The target was an RHS repeat-associated core domain-containing protein from Burkholderiales, or possibly one domain of it: TNPIRFPGQYRDEETGLHYNRNRYYDPQTGRFVSKDPIGLSGGINVYQYAPNPTLWIDPLGLSGTDVYRAMKTGSDGLPIAEPTARGLGARPGVDIPVDSNGMVHPDTGGISVAPESARNLPTHRRPENLGGTGKDCACLLNTADLPKSLRYVRDSAKHGTIQPSASMSLSDYQAALGSTRDKWIKQ

The starting binder was a nanobody of 118 residues: QVQLQESGGGLVQAGGSLRLSCAASGTISNIRSMGWYRQAPGKEREFVATINRKGNTYYADSVKGRFTISRDNAKNTVYLQMNSLKPEDTAVYYCAVFLFTFSGDPYWGQGTQVTVSS

The two are predicted to dock like this:
Amino acid sequence: TNPIRFPGQYRDEETGLHYNRNRYYDPQTGRFVSKDPIGLSGGINVYQYAPNPTLWIDPLGLSGTDVYRAMKTGSDGLPIAEPTARGLGARPGVDIPVDSNGMVHPDTGGISVAPESARNLPTHRRPENLGGTGKDCACLLNTADLPKSLRYVRDSAKHGTIQPSASMSLSDYQAALGSTRDKWIKQ
Amino acid sequence: QVQLQESGGGLVQAGGSLRLSCAASGTISNIRSMGWYRQAPGKEREFVATINRKGNTYYADSVKGRFTISRDNAKNTVYLQMNSLKPEDTAVYYCAVFLFTFSGDPYWGQGTQVTVSS
Repeated sequence: TNPIRFPGQYRDEETGLHYNRNRYYDPQTGRFVSKDPIGLSGGINVYQYAPNPTLWIDPLGLSGTDVYRAMKTGSDGLPIAEPTARGLGARPGVDIPVDSNGMVHPDTGGISVAPESARNLPTHRRPENLGGTGKDCACLLNTADLPKSLRYVRDSAKHGTIQPSASMSLSDYQAALGSTRDKWIKQ
Repeated sequence: QVQLQESGGGLVQAGGSLRLSCAASGTISNIRSMGWYRQAPGKEREFVATINRKGNTYYADSVKGRFTISRDNAKNTVYLQMNSLKPEDTAVYYCAVFLFTFSGDPYWGQGTQVTVSS
């Protein structure tokens, strides 16, 4: 089930959220900027209890959660696409199980991200200026920028994954992750 | 820390059945998935079956229709019912538990031998 709280809007996995017309593209950061109601303390109704959880649809068209992953970056400031704990990619059999046909499946794993704040990264991945011991910078992505083949799933206050949206080959999943490379913003 | 206790392996004749169990204990909140893998002598460990946290199951083609994975969430136990066993199913079977953590490392059982004689 989806996490309880206010923590934000959850997207329709099939179609993505309807964008608010107030959403603007910021060419200096390479990401969309929106007025996001995710920060509202709206913990009235929580989805965790639903027998068949459903996603909330944002009626204003705002979407996405800011997520952070500590990754090696190249000289262009973008994360290095590689299947490591420090890269934009999934370690087969570690981050996500791979079946005998080379396929990966939803809800079995994915690359780890910290929702909402880089301070939610574990100590060993959190940069020193945030009290951690990590050598890599935190990279920020808004989940509204994920391709349809990927989806974000939050499983706790400090942890979520970027997963395949449907069963696909491992290579397709890795390519989908790599296609997000230019959407991460080095913090 | 997760500890895995496997049971149910043994010797069985072709066409027979076995039921493997794997109980997880310790710090086991946030299980992503549980699964079974096997390794025959001289071969790489191979995927057999997995069950995700929503209960959806996935199987290797070689076992589909003969093996059934299930779980008991109250006991954090995963099962593998193996029917119509064949000599090529002979292997050490390993339980794997994946948690939602940044480390991502799965926990593995010690393995249980399954031997299918003709």

The site combined target loops, chiefly from Arg91 to Gly109, with neighboring strands bearing Ser112 to Ala114 and His159. The nanobody's CDR1 and CDR2 faced the loop around Asp107 and Thr108, while CDR3 reached from Pro97 across to the strands. Both chains are numbered sequentially, without an antibody numbering scheme. Nothing was assayed, and every structure and effect on binding came from computation.

The first candidate carried Y58G, and its predicted affinity fell far below that of the starting design. Tyr58, in CDR2, had rested against the target's His105. Glycine left no side chain to fill that space, and the complex could no longer be modelled reliably, suggesting that the ring had been an important support.

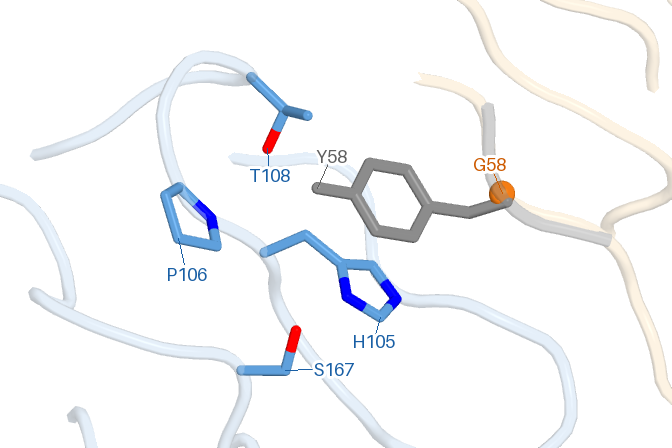
Y58G, overlaid on the earlier pose near target His105 and Pro106, with the old side chain gray, the new residue orange and the target blue. Here and below, any dashes link polar atoms that lie close in one sampled model; a bond that most other predictions lack is treated as absent in the text.

With N52W, the binder was predicted to hold the target less tightly. Asn52 of CDR2 had formed a hydrogen bond to the backbone of target Pro106 and touched Asp107. No dependable pose emerged with tryptophan, whose double ring was probably too large to fit so close to the loop.

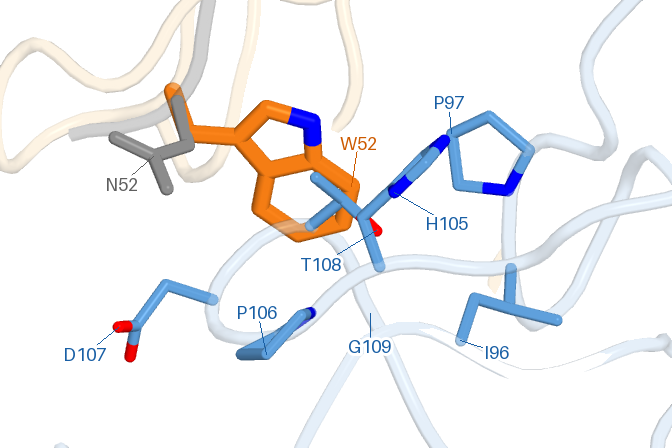
N52W, overlaid on the earlier pose beside target Pro106, Asp107 and Thr108.

F102H seemed, in the prediction, to leave affinity much lower. Phe102 of CDR3 had occupied a largely nonpolar patch formed by the target's Ser112, Val113, Ala114, Leu121, Pro122 and His159. Histidine is smaller and more polar, so burying it there was likely unfavorable, although the variant's pose was too uncertain to show this.

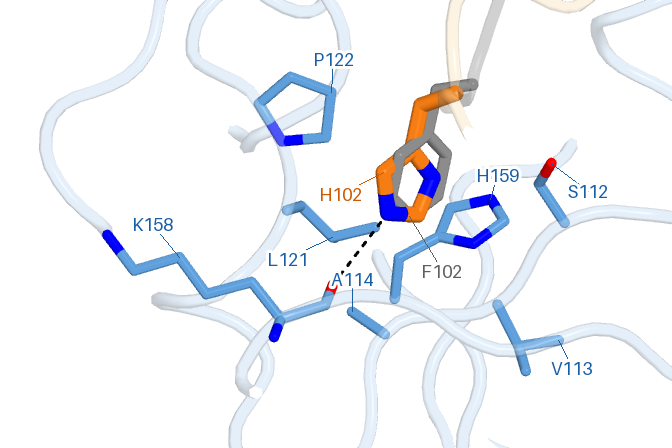
F102H among target Ser112, Val113, Ala114, Leu121, Pro122 and His159.

The predicted affinity conferred by F98Y exceeded that of the starting design. Phe98 of CDR3 had touched only target Pro97, whereas tyrosine also lay against Gly93 and Val94 and hydrogen-bonded to the Gly93 backbone. The binder's Arg32 lost its bond to the backbone of target Val94, but the ring's broader coverage of the loop may have outweighed this. The candidate became the working design.

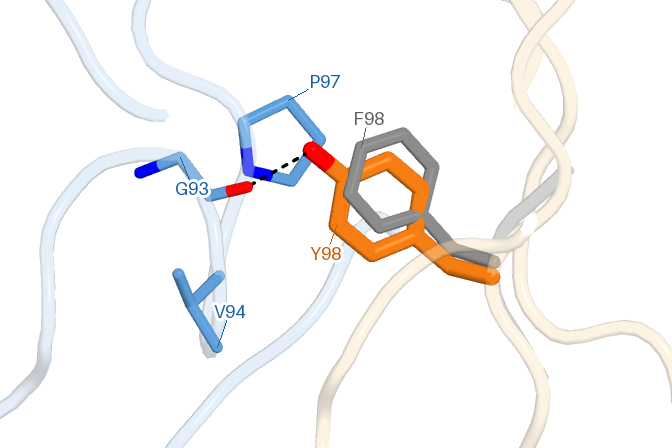
F98Y beside target Gly93, Val94 and Pro97.

With N52S, the modelled binder appeared to bind more tightly. Serine gave up asparagine's hydrogen bond to target Pro106 and its contact with Thr108, touching only Asp107. The binder's neighboring Arg53, however, gained a backbone-to-backbone hydrogen bond with Asp107. A small side chain plausibly let CDR2 settle closer to the target, which would also account for the result with tryptophan. N52S joined F98Y in the working design.

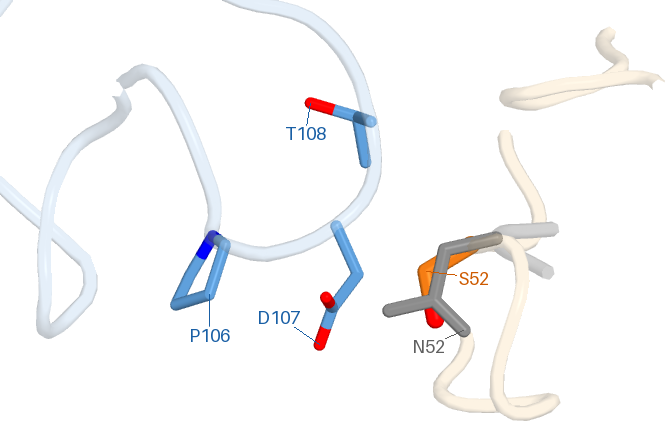
N52S next to target Pro106, Asp107 and Thr108.

Y58Q left the computed affinity far lower. Glutamine still touched target His105 and even hydrogen-bonded to it, and the binder's Arg32 gained bonds to the backbone of target Val94 and Thr108. Yet binder Ser33 lost its hold on Thr108, and framework Phe47 parted from target Asp99. A flexible amide evidently could not replace the flat tyrosine ring, despite the new polar contacts.

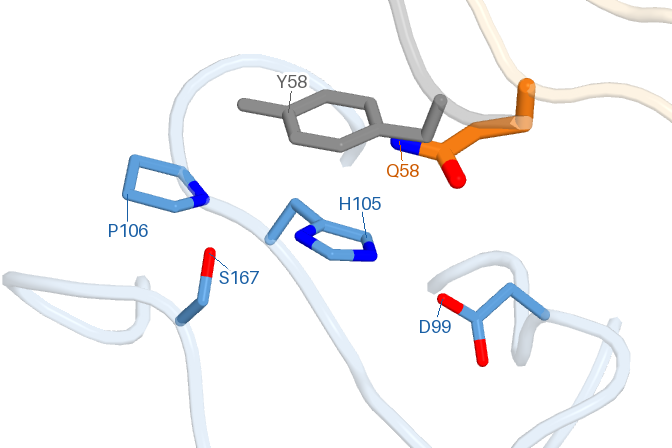
Y58Q near target Asp99, His105 and Pro106.

The affinity predicted for R53K trailed that of the working design. Arg53 of CDR2 had held target Asp107 through both a salt bridge and a backbone hydrogen bond. Lysine kept the positive charge but scarcely reached the aspartate, and a new contact between binder Tyr58 and target Thr108 did not compensate. Arginine's broad guanidinium group probably suited the geometry better.

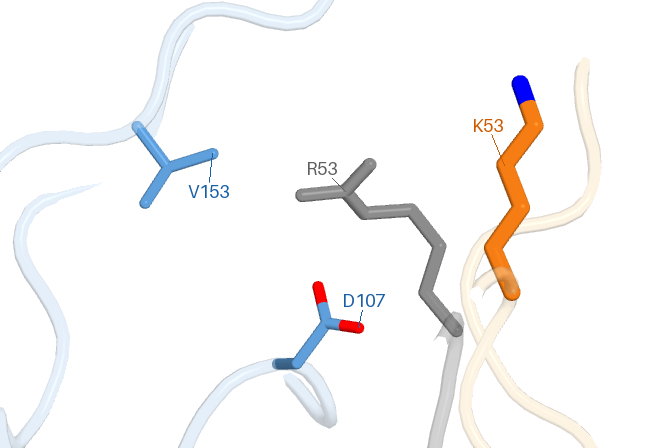
R53K with target Asp107 and Val153.

With G104K, the binder was expected to bind less tightly. Gly104 of CDR3 had only grazed target Arg91, Val94 and Asp95, and lysine added no firm contact. Meanwhile, binder Ser103 lost its backbone hydrogen bond to Arg91, and binder Asp105 lost its salt bridge to the same residue. The lysine may have repelled the arginine, or the loop may have needed glycine's flexibility.

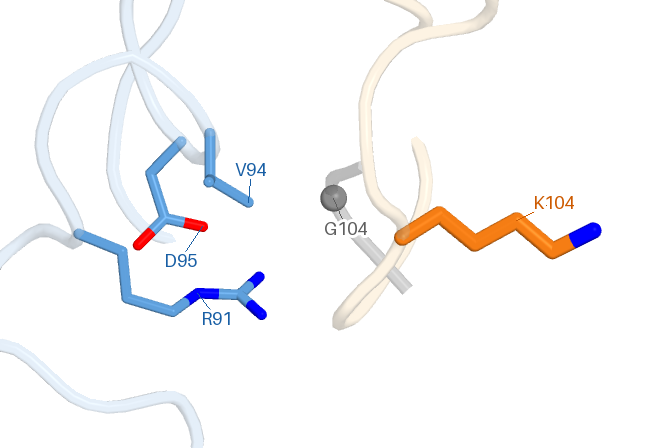
G104K near target Arg91, Val94 and Asp95.

T101H appeared to lower the predicted affinity. Thr101 of CDR3 had bonded to target Ser112 through its own backbone, and histidine preserved that bond. The contacts therefore did not explain the decline.

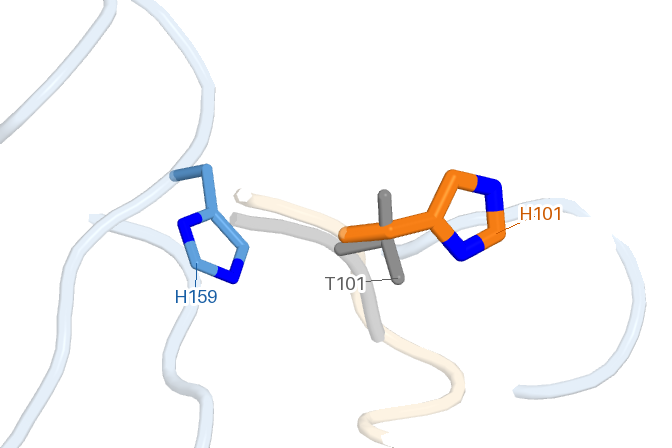
T101H beside target His159.

The modelled affinity with Y98I fell short of the working design's. Tyr98 had by now covered target Gly93, Val94, Ile96 and Pro97, but isoleucine reached only Ile96 and Pro97 and could not bond to Gly93. Binder Ser52 and Lys54 gained hydrogen bonds to target Asp107, and Tyr58 met Thr108, without making up the loss. The short, branched side chain presumably covered too little of the loop.

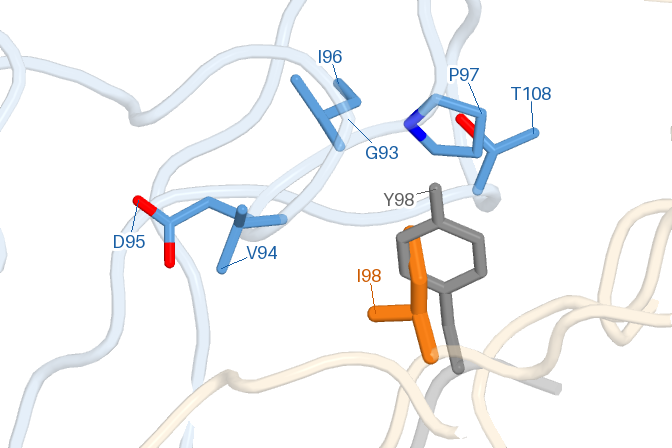
Y98I against target Gly93, Val94, Ile96 and Pro97.

With R32S, the binder was predicted to bind far more tightly. Arg32 of CDR1 had lain against target Thr108 and Gly109 and bonded to the Asp95 backbone. Serine exchanged these contacts for a hydrogen bond to the Thr108 backbone. That exchange alone hardly explained so large a gain, but a short polar residue may have fitted without the crowding or the cost of immobilizing a long, charged chain. R32S was added to the working design.

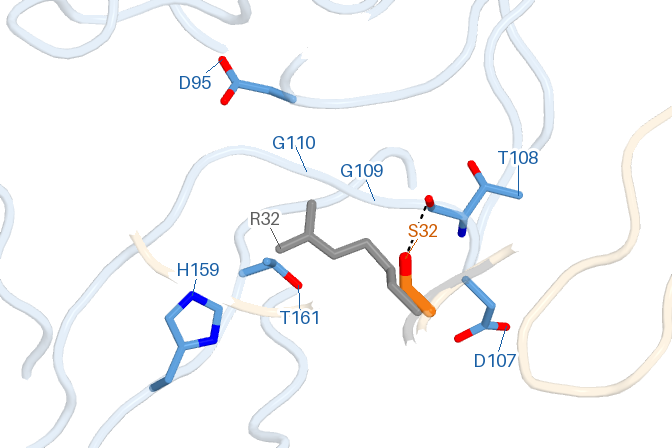
R32S near target Asp95, Thr108 and Gly109.

S33F seemed to leave the computed affinity much lower. Ser33, also in CDR1, had nestled against target Thr108 and hydrogen-bonded to its backbone. Phenylalanine removed the hydroxyl and added a bulky ring, and no reliable pose was found. There was probably no room for it.

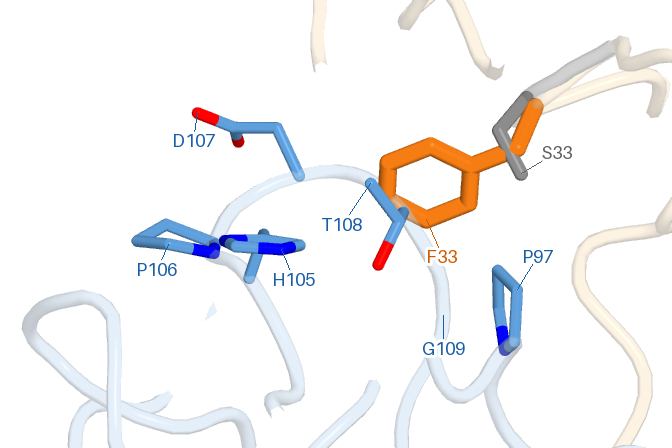
S33F, overlaid on the earlier pose near target Pro97, Asp107 and Thr108.

The predicted affinity conferred by F102W roughly equalled that of the working design. Tryptophan kept all of phenylalanine's partners and extended to target Arg125, while binder Pro106 lost contact with target Val94. The patch thus seemed to accept a larger hydrophobic ring without rewarding it, and Phe102 was retained.

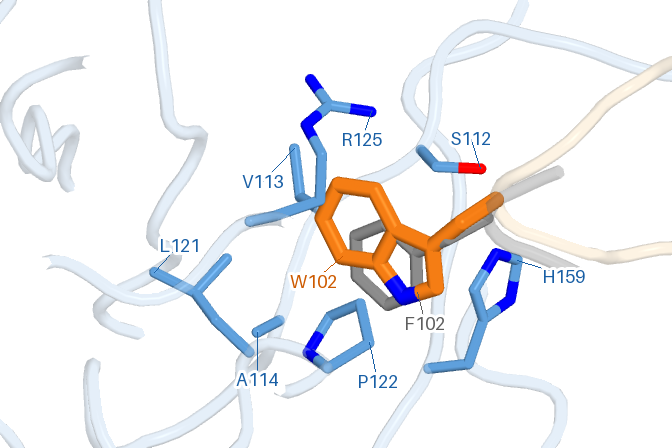
F102W among target Val113, Ala114, Leu121, Pro122, Arg125 and His159.

With Y58L, the modelled binder held the target far less tightly. Leucine still touched target His105, but binder Ser32 lost its hydrogen bond to target Thr108, and Arg53 lost its backbone bond to Asp107. Glycine, glutamine and leucine had now all fared poorly here, suggesting that tyrosine's shape helped to seat both CDR1 and CDR2 on the target loop.

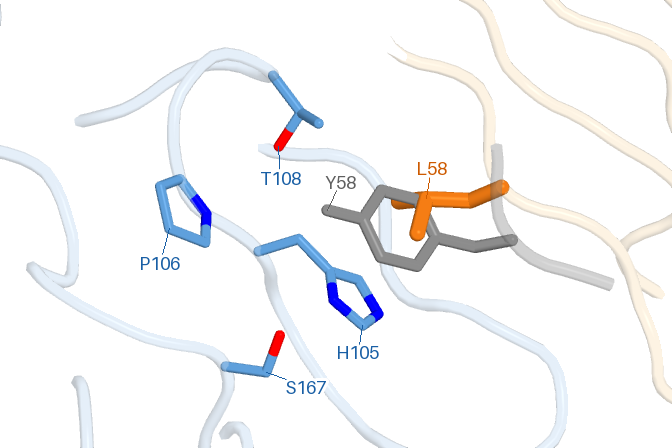
Y58L beside target His105, Pro106 and Thr108.

T101H, tried again with Ser32 now present, left the predicted affinity about where it was. The backbone bond to target Ser112 again survived, as might be expected of a contact that needs no particular side chain. The contacts did not reveal why the earlier penalty had gone, and Thr101 stayed.

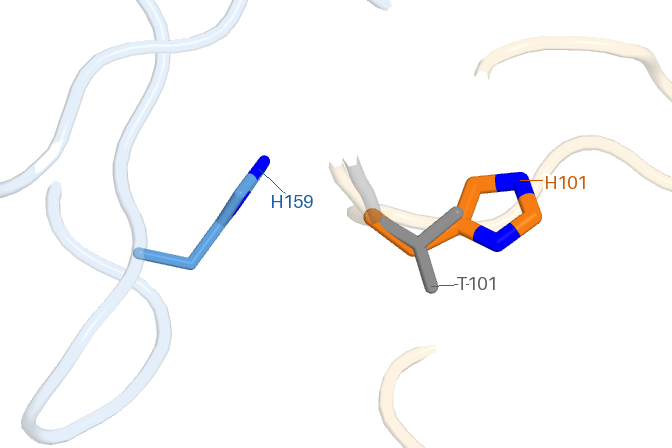
T101H in the Ser32 background, beside target His159.

The affinity computed for S33Y lagged far behind that of the working design. Serine's close contact and hydrogen bond with target Thr108 gave way to a complex that could not be placed with confidence. Tyrosine offered a hydroxyl but fared as poorly as phenylalanine, which pointed to bulk as the likely problem.

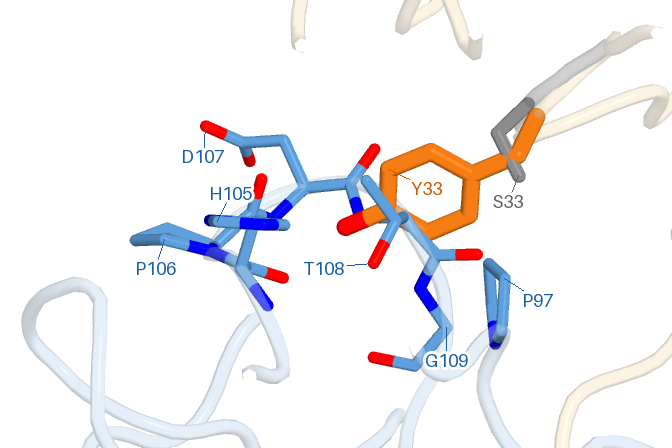
S33Y, overlaid on the earlier pose near target Pro97, Asp107 and Thr108.

With Y98F, the binder was predicted to bind about as tightly as before. The hydrogen bond to target Gly93 disappeared, but phenylalanine now covered Gly93, Val94, Ile96 and Pro97, as it had not at the start, and binder Phe100 gained contact with target Gly109. Broad aromatic contact therefore seemed to matter more than the hydroxyl in this background. The working design kept Tyr98.

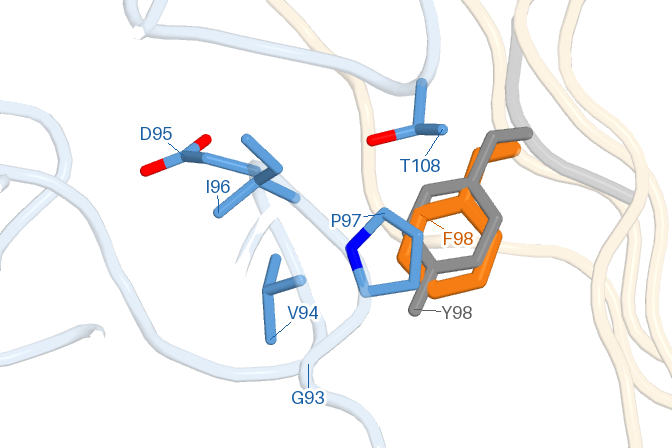
Y98F against target Gly93, Val94, Ile96 and Pro97.

D105P appeared to leave the modelled affinity essentially unchanged, and it was not adopted. The binder's Asp105, in CDR3, had formed a salt bridge with target Arg91, whereas proline merely brushed target Val94. The bridge may have contributed little, or a stiffer loop may have offset its loss.

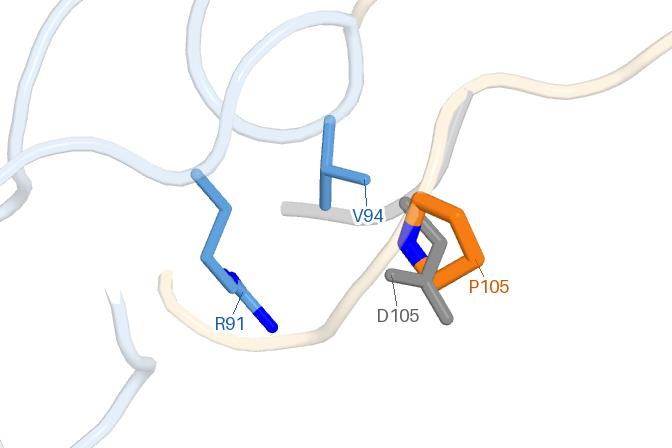
D105P near target Arg91 and Val94.

The best design overall carried R32S+N52S+F98Y, with a confidently modelled interface and a predicted affinity far above the starting nanobody's: QVQLQESGGGLVQAGGSLRLSCAASGTISNISSMGWYRQAPGKEREFVATISRKGNTYYADSVKGRFTISRDNAKNTVYLQMNSLKPEDTAVYYCAVYLFTFSGDPYWGQGTQVTVSS

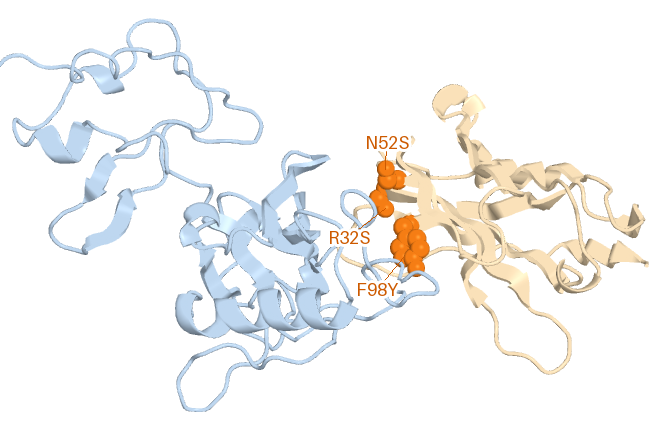
The final complex, with the target pale blue, the binder pale orange and the side chains of R32S, N52S and F98Y as orange spheres.

The predictions favored small polar residues facing the target's Asp107 and Thr108, namely serine at binder positions 32, 33 and 52, together with arginine at 53 to pair with Asp107. Around these, they favored well-placed aromatic rings: tyrosine at 58 against target His105, tyrosine or phenylalanine at 98 along the loop from Gly93 to Pro97, and phenylalanine or tryptophan at 102 in the nonpolar patch around Val113 and Leu121. Binder positions 101 and 105 seemed less demanding, although neither replacement brought a gain.

The changes to avoid, by the same predictions, were bulky rings at binder positions 33 and 52, loss of the ring at 58 or 98, histidine at 102, and lysine in place of Arg53 or Gly104. Across the site, a close fit of shape appeared to count for more than an added hydrogen bond.